Scientist: How does a minibinder grip a site that mixes greasy helical surfaces with exposed backbone and charged side chains?

The target is an NYN domain-containing protein from an unclassified Methylobacterium: MSSTSPFGIHGDEKVAIFIDGAGVYSAAAALGFAVDFGALLAQFEGLCRFTSARYYISVSQDTEYNSLQPLIDWTSFNGYCVTRKTPKEYIGADGKKRLKGNVAVEMTIDMIRAAERCDHLVLFSGDGDFTAAVQEAQRRGARVTAVSTIASSPAIASDELRRAVDRFVDLNSLKGVLALPPKPSRQILTRAVA

The starting binder has three helices: MSEEERQRRAEFERMFQYQLMDFILMVLDFDKYKENTDGDFDELYDLFEEAADLLFDFLEAMKKGDPEKADDTYDDFQEKYEKFKKLIQ

Predicted starting complex, target first:
């Protein structure tokens, strides 16, 4: 009588999903695979009362010199609500320019608000900074599943976060349903295949 | 939609998602590189601008169903990615 969902979701639950985009890319790369973000969303369709998938990205250094618009466009077209944050530059104690800013505040606020309306929150992050957000969501009656990895070397998911969540799912165990096929070599679309 | 068109669309999607992953990893690696290195980063910034343009070009080729342009764009992107990796070693 086990759930068919790897995330421990019951079919009548209202579910919201929160994705630390850069964190997921980093974790998957450390495990040697690429996540199919279309397949990721499909894991929730038809299995629950799916309410939202929120994707957060904070990686741009200079809006003049790089553009996340193709990522934002594709991700939004494929069913995600995208939040983009530009990191702030500051001068560290050593006199070097450093970047401050991640998506934890935005995600935390959204998670706490979602806990009022959803039964289950699925957090794609291993960052221990989310521990307080998890605990507050639980106080408000939501269950929290975290998805990250301890199978990489070094492990990415913090022990603190893993102890706080209701369920931890290792991204490494999800390769069979989330991994893209192997990275293509050149000229794959125009090559005649025998 | 024909089976051939479905397969091509799936291949476009796969190629694009790998390019997105590589691009984000470039940004993360560049951020770390700048924290540990003094100097002029103009060449690295130029590579990022070129890579971002190529992502946009690939997305447009995918929308138009132009496999020759998509393959060329993908190859060019991989060249920028590999050059970037060399520069930050």
């Amino acid at each position: 009588m086990s759930s068919t969902s790897p995330f421990g979701i019951h079919g009548d639950e209202k579910v919201a999903i929160f994705i630390d985009g850069a964190g997921v890319y980093s974790a998957a790369a450390a495990l040697g695979f690429a996540v199919d973000f279309g397949a990721l969303l499909a894991q929730f369709e038809g299995l629950c009362r799916f309410t939202s998938a929120r994707y957060y990205i904070s990686v741009s250094q200079d809006t003049e010199y790089n553009s996340l618009q193709p990522l934002i466009d594709w991700t939004s077209f494929n069913g995600y609500c995208v939040t983009r944050k530009t990191p702030k530059e500051y001068i560290g104690a050593d006199g070097k320019k450093r970047l401050k800013g991640n998506v934890a505040v935005e995600m935390t606020i959204d998670m706490i608000r979602a806990a009022e309306r959803c039964d289950h929150l699925v957090l794609f992050s291993g960052d221990g900074d989310f521990t307080a957000a998890v605990q507050e969501a639980q106080r408000r009656g939501a269950r929290v599943t975290a998805v990250s990895t301890i199978a990489s070397s070094p492990a990415i998911a913090s022990d603190e976060l893993r102890r706080a969540v209701d369920r931890f799912v290792d991204l490494n165990s999800l390769k069979g349903v989330l991994a893209l096929p192997p990275k293509p070599s050149r000229q794959i679309l125009t090559r005649a295949v025998a | 939609m024909s089976e051939e068109e479905r397969q091509r669309r799936a291949e476009f999607e796969r190629m694009f998602q790998y390019q997105l992953m590589d691009f984000i990893l470039m940004v993360l690696d560049f951020d770390k590189y700048k924290e540990n290195t003094d100097g002029d980063f103009d060449e690295l910034y130029d590579l990022f601008e070129e890579a971002a343009d190529l992502l946009f070009d690939f997305l447009e080729a995918m929308k138009k169903g132009d496999p020759e342009k998509a393959d060329d764009t993908y190859d060019d992107f991989q060249e920028k990615y590999e050059k970037f990796k060399k520069l930050i070693q």

Colleague: Structures and outcomes here are computed, so each change in binding is a prediction rather than a measurement. Swapped residues belong to the binder, and their contact partners to the target.

Scientist: What does Glu11Leu+Met21Leu+Ala52Gly do?

Colleague: Glu11 touches target Leu189, Met21 spans Tyr25, Ala29 and Ala34, and Ala52 meets Ser67. The variant comes out far behind in the prediction. Leu11 adds Ile188, but Leu21 keeps only Tyr25 and Gly52 hardly makes contact. Branched leucine may lack methionine's reach.

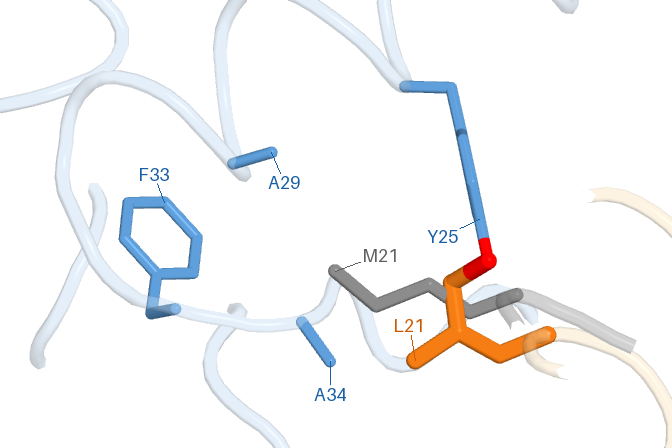
Met21Leu near target Tyr25, Ala29 and Ala34, with the old side chain gray, the new orange and target residues blue. The close-ups each come from a single predicted structure, whose polar contacts are dashed; the text counts only contacts that most of the models share.

Scientist: And Tyr18Lys+Phe23Asn+Tyr45Glu+Pro67Ala?

Colleague: Tyr18 lies along target Leu180 through Pro184, hydrogen-bonding to backbone. Phe23 touches Leu68, Pro67 meets Leu189 and Thr190, and Tyr45 lacks a steady partner. The predicted effect is strongly negative. The binder shifts, Lys18 retains only Ala34 and Leu180, and Asn23 bonds to Ser67, perhaps too little to repay the lost packing.

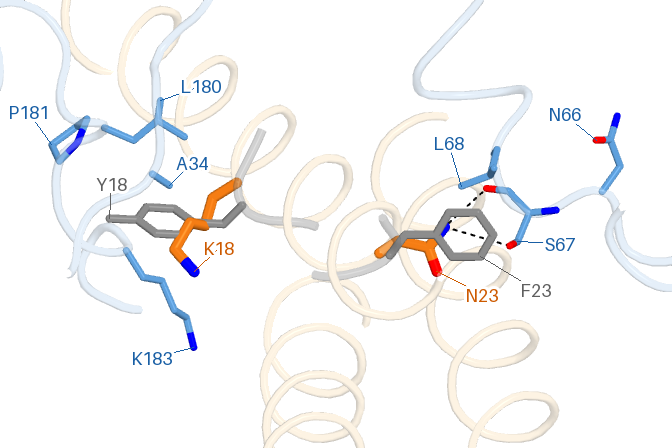
Tyr18Lys+Phe23Asn near target Ala34, Ser67 and Leu180.

Scientist: What about Tyr18Trp+Leu25Phe+Asp31Gly?

Colleague: Besides Tyr18's contacts, this alters Leu25 against target Ala29 and Asp31 against Leu99. Predicted binding is much weaker. No reliable arrangement emerges, so contacts cannot explain why.

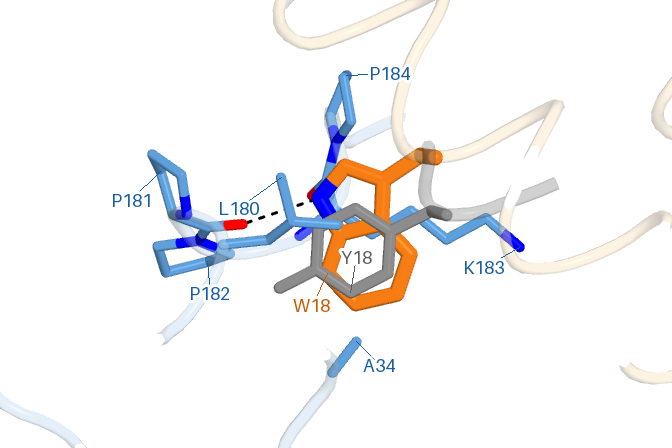
Tyr18Trp beside target Leu180 through Pro184.

Scientist: How does Glu35Asp+Asp38Glu+Leu55Arg+Pro67Ser fare?

Colleague: Glu35 pairs with target Arg98, Leu55 touches Pro70, Pro67 meets Leu189 and Thr190, and Asp38 has no lasting contact. It falls far behind in the prediction, with a placement too uncertain to interpret.

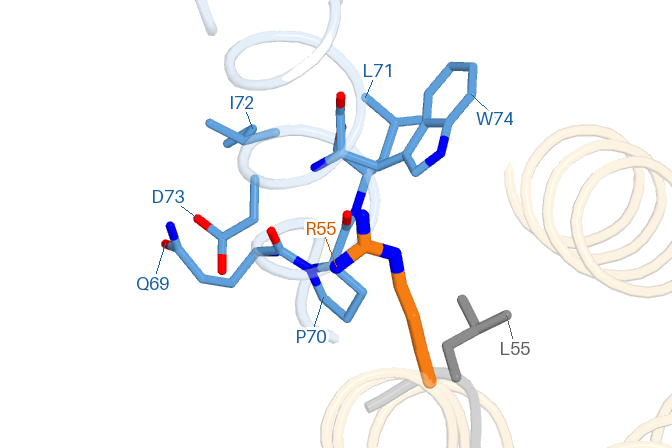
Leu55Arg, laid onto the earlier design's pose, near target Pro70 and Trp74.

Scientist: And Glu11Trp+Glu13Tyr+Met15Asn?

Colleague: Glu11 touches target Leu189, Glu13 hydrogen-bonds to Trp74, and Met15 nestles against Pro184, Ile188 and Leu189. The predicted effect is strongly negative. The complex is poorly defined, leaving the cause open.

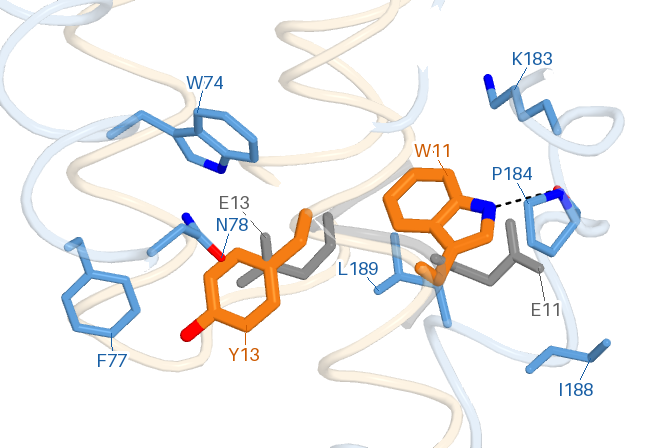
Glu11Trp+Glu13Tyr near target Trp74 and Leu189.

Scientist: What happens with Arg9Met+Ile24Thr+Tyr45Trp+Leu59Ile?

Colleague: Ile24 sits among target Ala22, Tyr25, Val59 and Leu71, Leu59 touches Pro70, and the others lack steady partners. This variant is predicted to bind far more weakly. Ile59 keeps Pro70, but Thr24 holds only Tyr25, suggesting that a small polar residue serves this greasy patch poorly.

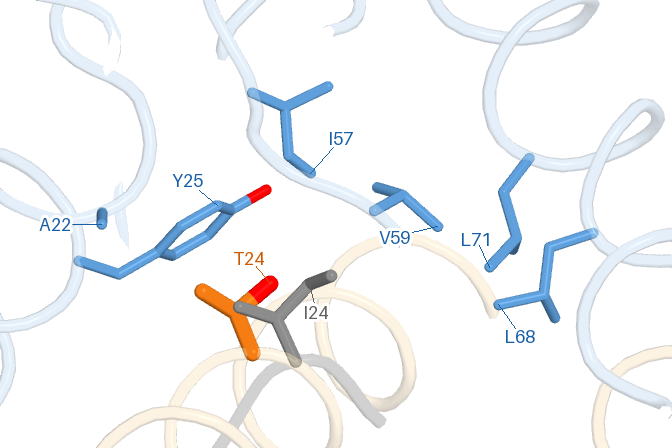
Ile24Thr among target Ala22, Tyr25, Val59 and Leu71.

Scientist: And Arg14Asn+Tyr18Arg+Phe23His+Ile24Met?

Colleague: Arg14 and Tyr18 grip the stretch around target Pro181, Phe23 touches Leu68, and Ile24 occupies that greasy patch. It comes out ahead in the prediction and replaces the start as the working design. Asn14 and Arg18 both bond to target backbone, His23 keeps Leu68 while bonding to Ser67's backbone, and Met24 trades Val59 for Ile57 and Leu68. Flexible packing with polar anchors may help, though no swap is isolated.

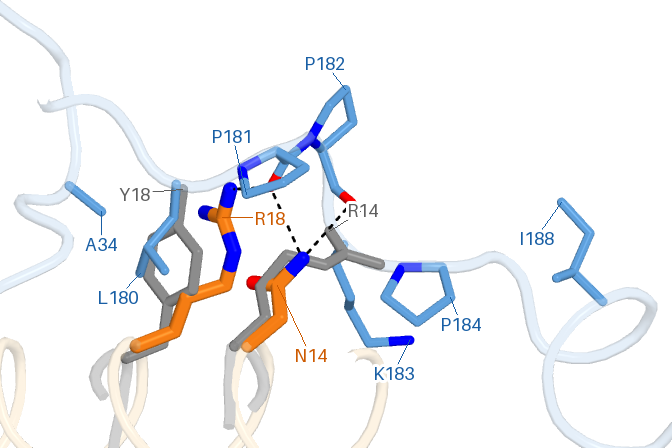
Arg14Asn+Tyr18Arg near target Pro181, Pro182 and Lys183.

Scientist: From there, what does Arg8Ser+Phe16Ser+Met21Arg+Phe48Tyr do?

Colleague: Arg8 bonds to target Leu189's backbone, Phe16 rests on Trp74, Met21 covers Tyr25 and nearby alanines, and Phe48 grazes Ser67. Predicted binding drops sharply. Without a trustworthy structure, the reason stays unclear.

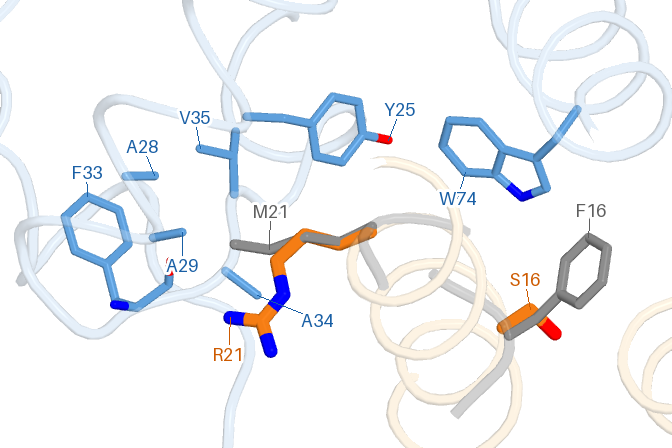
Phe16Ser+Met21Arg near target Tyr25, Ala34 and Trp74.

Scientist: How about Met15Leu+Leu25Met+Pro67Asp?

Colleague: Met15 touches target Lys183, Pro184 and Leu189; Leu25 meets Tyr25 and Ala29; Pro67 meets Leu189 and Thr190. The predicted effect is negative. Met25 adds Ser26, but Leu15 keeps only Leu189 and Asp67 disengages, losses that probably outweigh the gain.

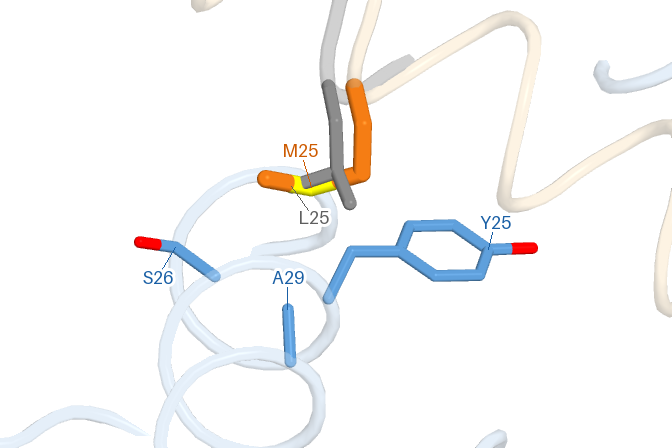
Leu25Met beside target Tyr25, Ser26 and Ala29.

Scientist: And Met21Gln+Glu49Leu+Phe56Asn?

Colleague: Met21 covers target Tyr25 and the alanines, Phe56 touches Pro70, and Glu49 has no steady partner. The prediction is about level, so the working design stays. Gln21 touches Tyr25 and Phe37 and bonds to Val35's backbone, while Asn56 only brushes Pro70. Gains and losses may cancel.

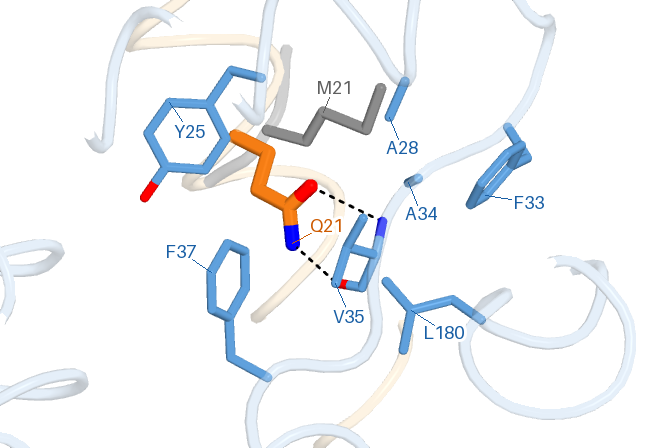
Met21Gln near target Tyr25, Val35 and Phe37.

Scientist: What of Arg18Lys+Met21Gln+Leu59Tyr?

Colleague: Arg18 touches target Ala34, Leu180 and Lys183 and bonds to Pro181's backbone; Met21 sits as before, and Leu59 now lacks steady contact. Predicted binding is essentially unchanged, and nothing carries forward. Gln21 again bonds to Val35, possibly offsetting Lys18's retreat to Ala34 alone.

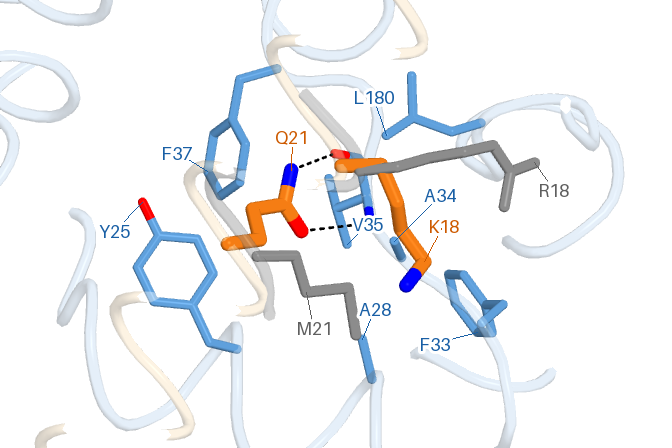
Arg18Lys+Met21Gln near target Ala34, Val35 and Leu180.

Scientist: And Leu20Ala+Met21Gln+Glu49Leu?

Colleague: Leu20 lies against target Pro70, Leu71 and Trp74, with Met21 and Glu49 as before. This variant is predicted to bind more tightly and becomes the working design. Ala20 keeps only Leu71, which Gln21 now also reaches while bonding to Val35; Leu49 makes no steady contact. Trimming position 20 may let the helix settle, but the earlier variant sharing the other swaps also changed Phe56, so alanine cannot take sole credit.

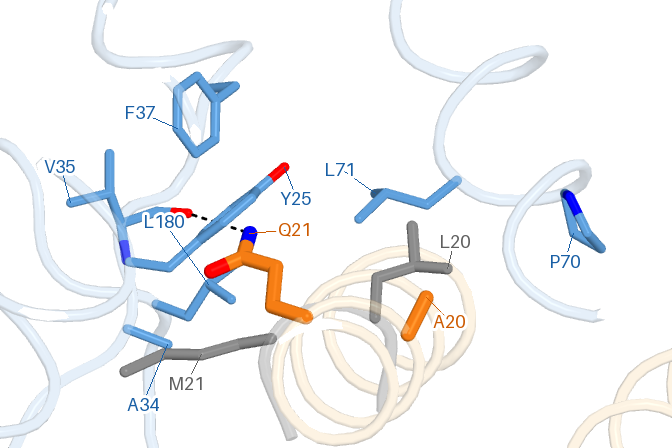
Leu20Ala+Met21Gln near target Val35, Phe37 and Leu71.

Scientist: What does Phe12Trp+Glu13Met+Gln17Val+Asp71Glu do?

Colleague: Phe12 touches target Leu189, Glu13 bonds to Trp74, Gln17 bonds to Asp36 and Phe37's backbone, and Asp71 pairs with Lys183 and Arg186. It lands far behind in the prediction. Glu71 preserves the salt bridges, but the Met13 and Val17 side chains pack without those hydrogen bonds, a plausible cost.

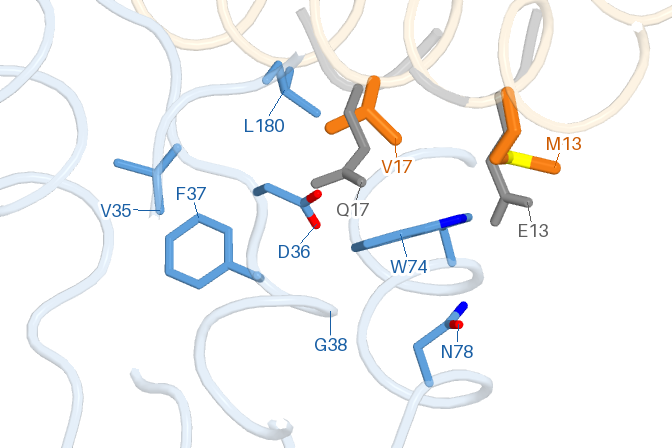
Glu13Met+Gln17Val near target Asp36, Phe37 and Trp74.

Scientist: And Glu4Lys+Arg8Lys+Glu68Ser?

Colleague: Glu4 skims the target's tail, Arg8 bonds to the backbone of Leu189 and Arg191, and Glu68 touches Thr190. The predicted effect is negative. None of the replacements holds a steady contact. Lysine keeps arginine's charge but may not reproduce its hydrogen-bonding geometry.

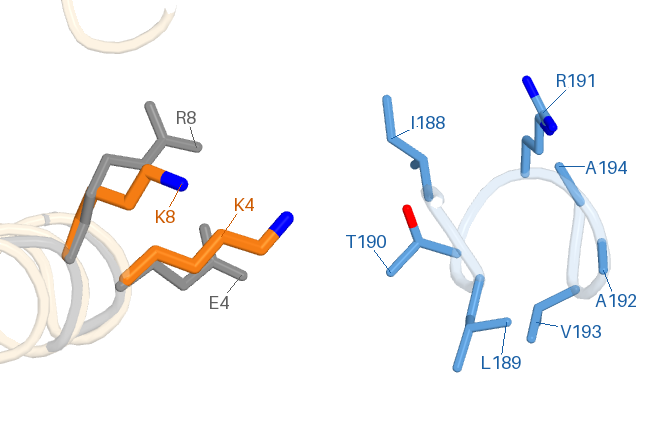
Glu4Lys+Arg8Lys near target Leu189, Arg191 and Val193.

Scientist: How does His23Gln+Met24Val+Thr37Ser fare?

Colleague: His23 bonds to target Ser67 and touches Leu68; Met24 contacts Tyr25, Ile57, Val59, Leu68 and Leu71; Thr37 grazes Lys96. Predicted binding is much weaker. Gln23 loses the bond and Leu68, while Val24 loses Val59 and Leu71, probably being too short.

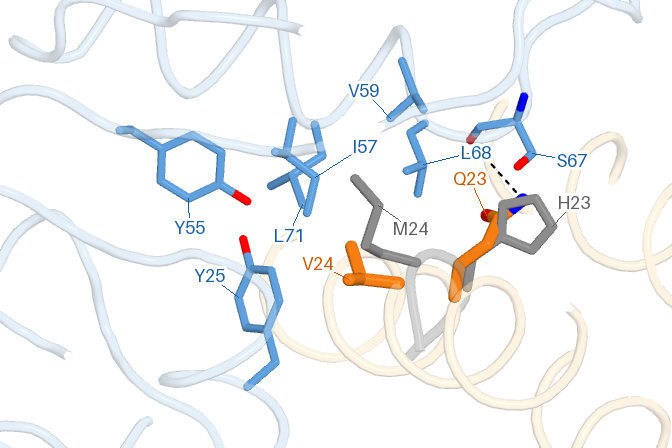
His23Gln+Met24Val near target Val59, Ser67 and Leu71.

Scientist: What about Glu5Lys+Phe16His+Ala20Gly+Glu35Leu?

Colleague: Glu5 touches target Val193, Phe16 meets Pro70 and Trp74, Ala20 meets Leu71, and Glu35 bonds with Arg98 and Leu99. The predicted effect is strongly negative. His16 keeps its partners, but Lys5 disengages, Gly20 scarcely reaches the target, and Leu35 packs without hydrogen bonds. Glycine may also loosen the helix.

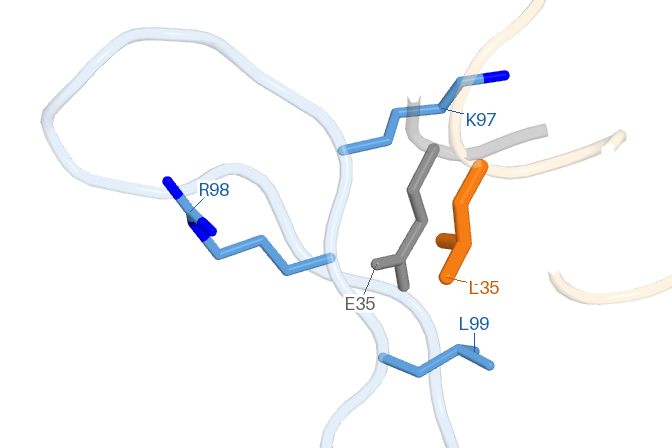
Glu35Leu beside target Lys97, Arg98 and Leu99.

Scientist: And Gln7Ala+Phe56Asn+Leu59Tyr?

Colleague: Gln7 lacks a steady partner, Phe56 touches target Ser67 and Pro70, and Leu59 meets Pro70. It comes out behind in the prediction. Tyr59 adds Asp73 and Trp74, but Asn56 loses Ser67, and binder Gln21 and Met24 lose Leu71, suggesting disturbed central packing.

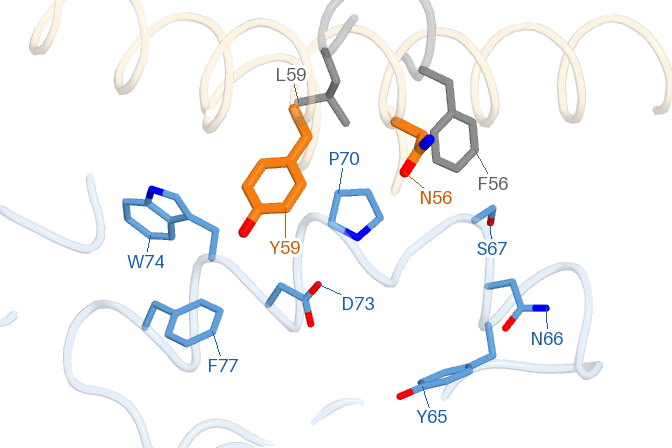
Phe56Asn+Leu59Tyr near target Ser67, Pro70 and Trp74.

Scientist: Which design is best overall?

Colleague: The one carrying Arg14Asn+Tyr18Arg+Leu20Ala+Met21Gln+Phe23His+Ile24Met+Glu49Leu, far ahead of the start in the prediction and with a confidently modelled interface: MSEEERQRRAEFENMFQRQAQDHMLMVLDFDKYKENTDGDFDELYDLFLEAADLLFDFLEAMKKGDPEKADDTYDDFQEKYEKFKKLIQ

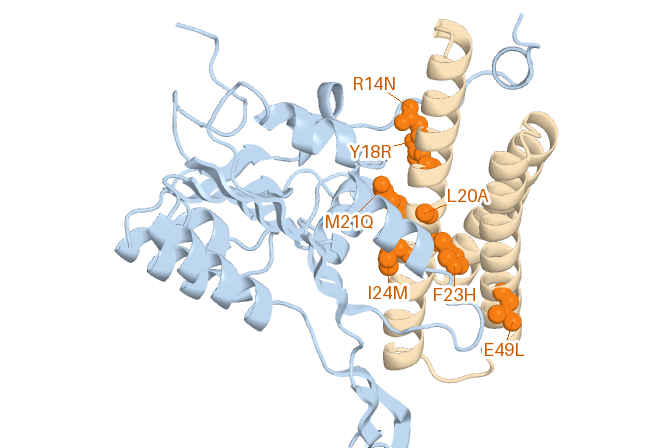
The final complex, target pale blue and binder pale orange, with side chains that differ from the start as orange spheres.

Scientist: So what does this target want from a binder?

Colleague: The predictions favor an interface carried by the first helix, though grouped swaps make each preference an inference. At its center, they favor long, hydrophobic Met24 against target Tyr25, Ile57, Val59, Leu68 and Leu71, with small Ala20 nearby. Around that belong hydrogen-bonding side chains: Glu13 to Trp74, Gln17 to Asp36, Gln21 to Val35's backbone and His23 to Ser67. Binder Arg8 and Met15 hold the target's tail, while third-helix aspartates pair with its Lys183 and Arg186. The predictions argue against threonine or valine at binder position 24, glycine at 20, leucine or arginine at 21, and trading the polar anchors for grease.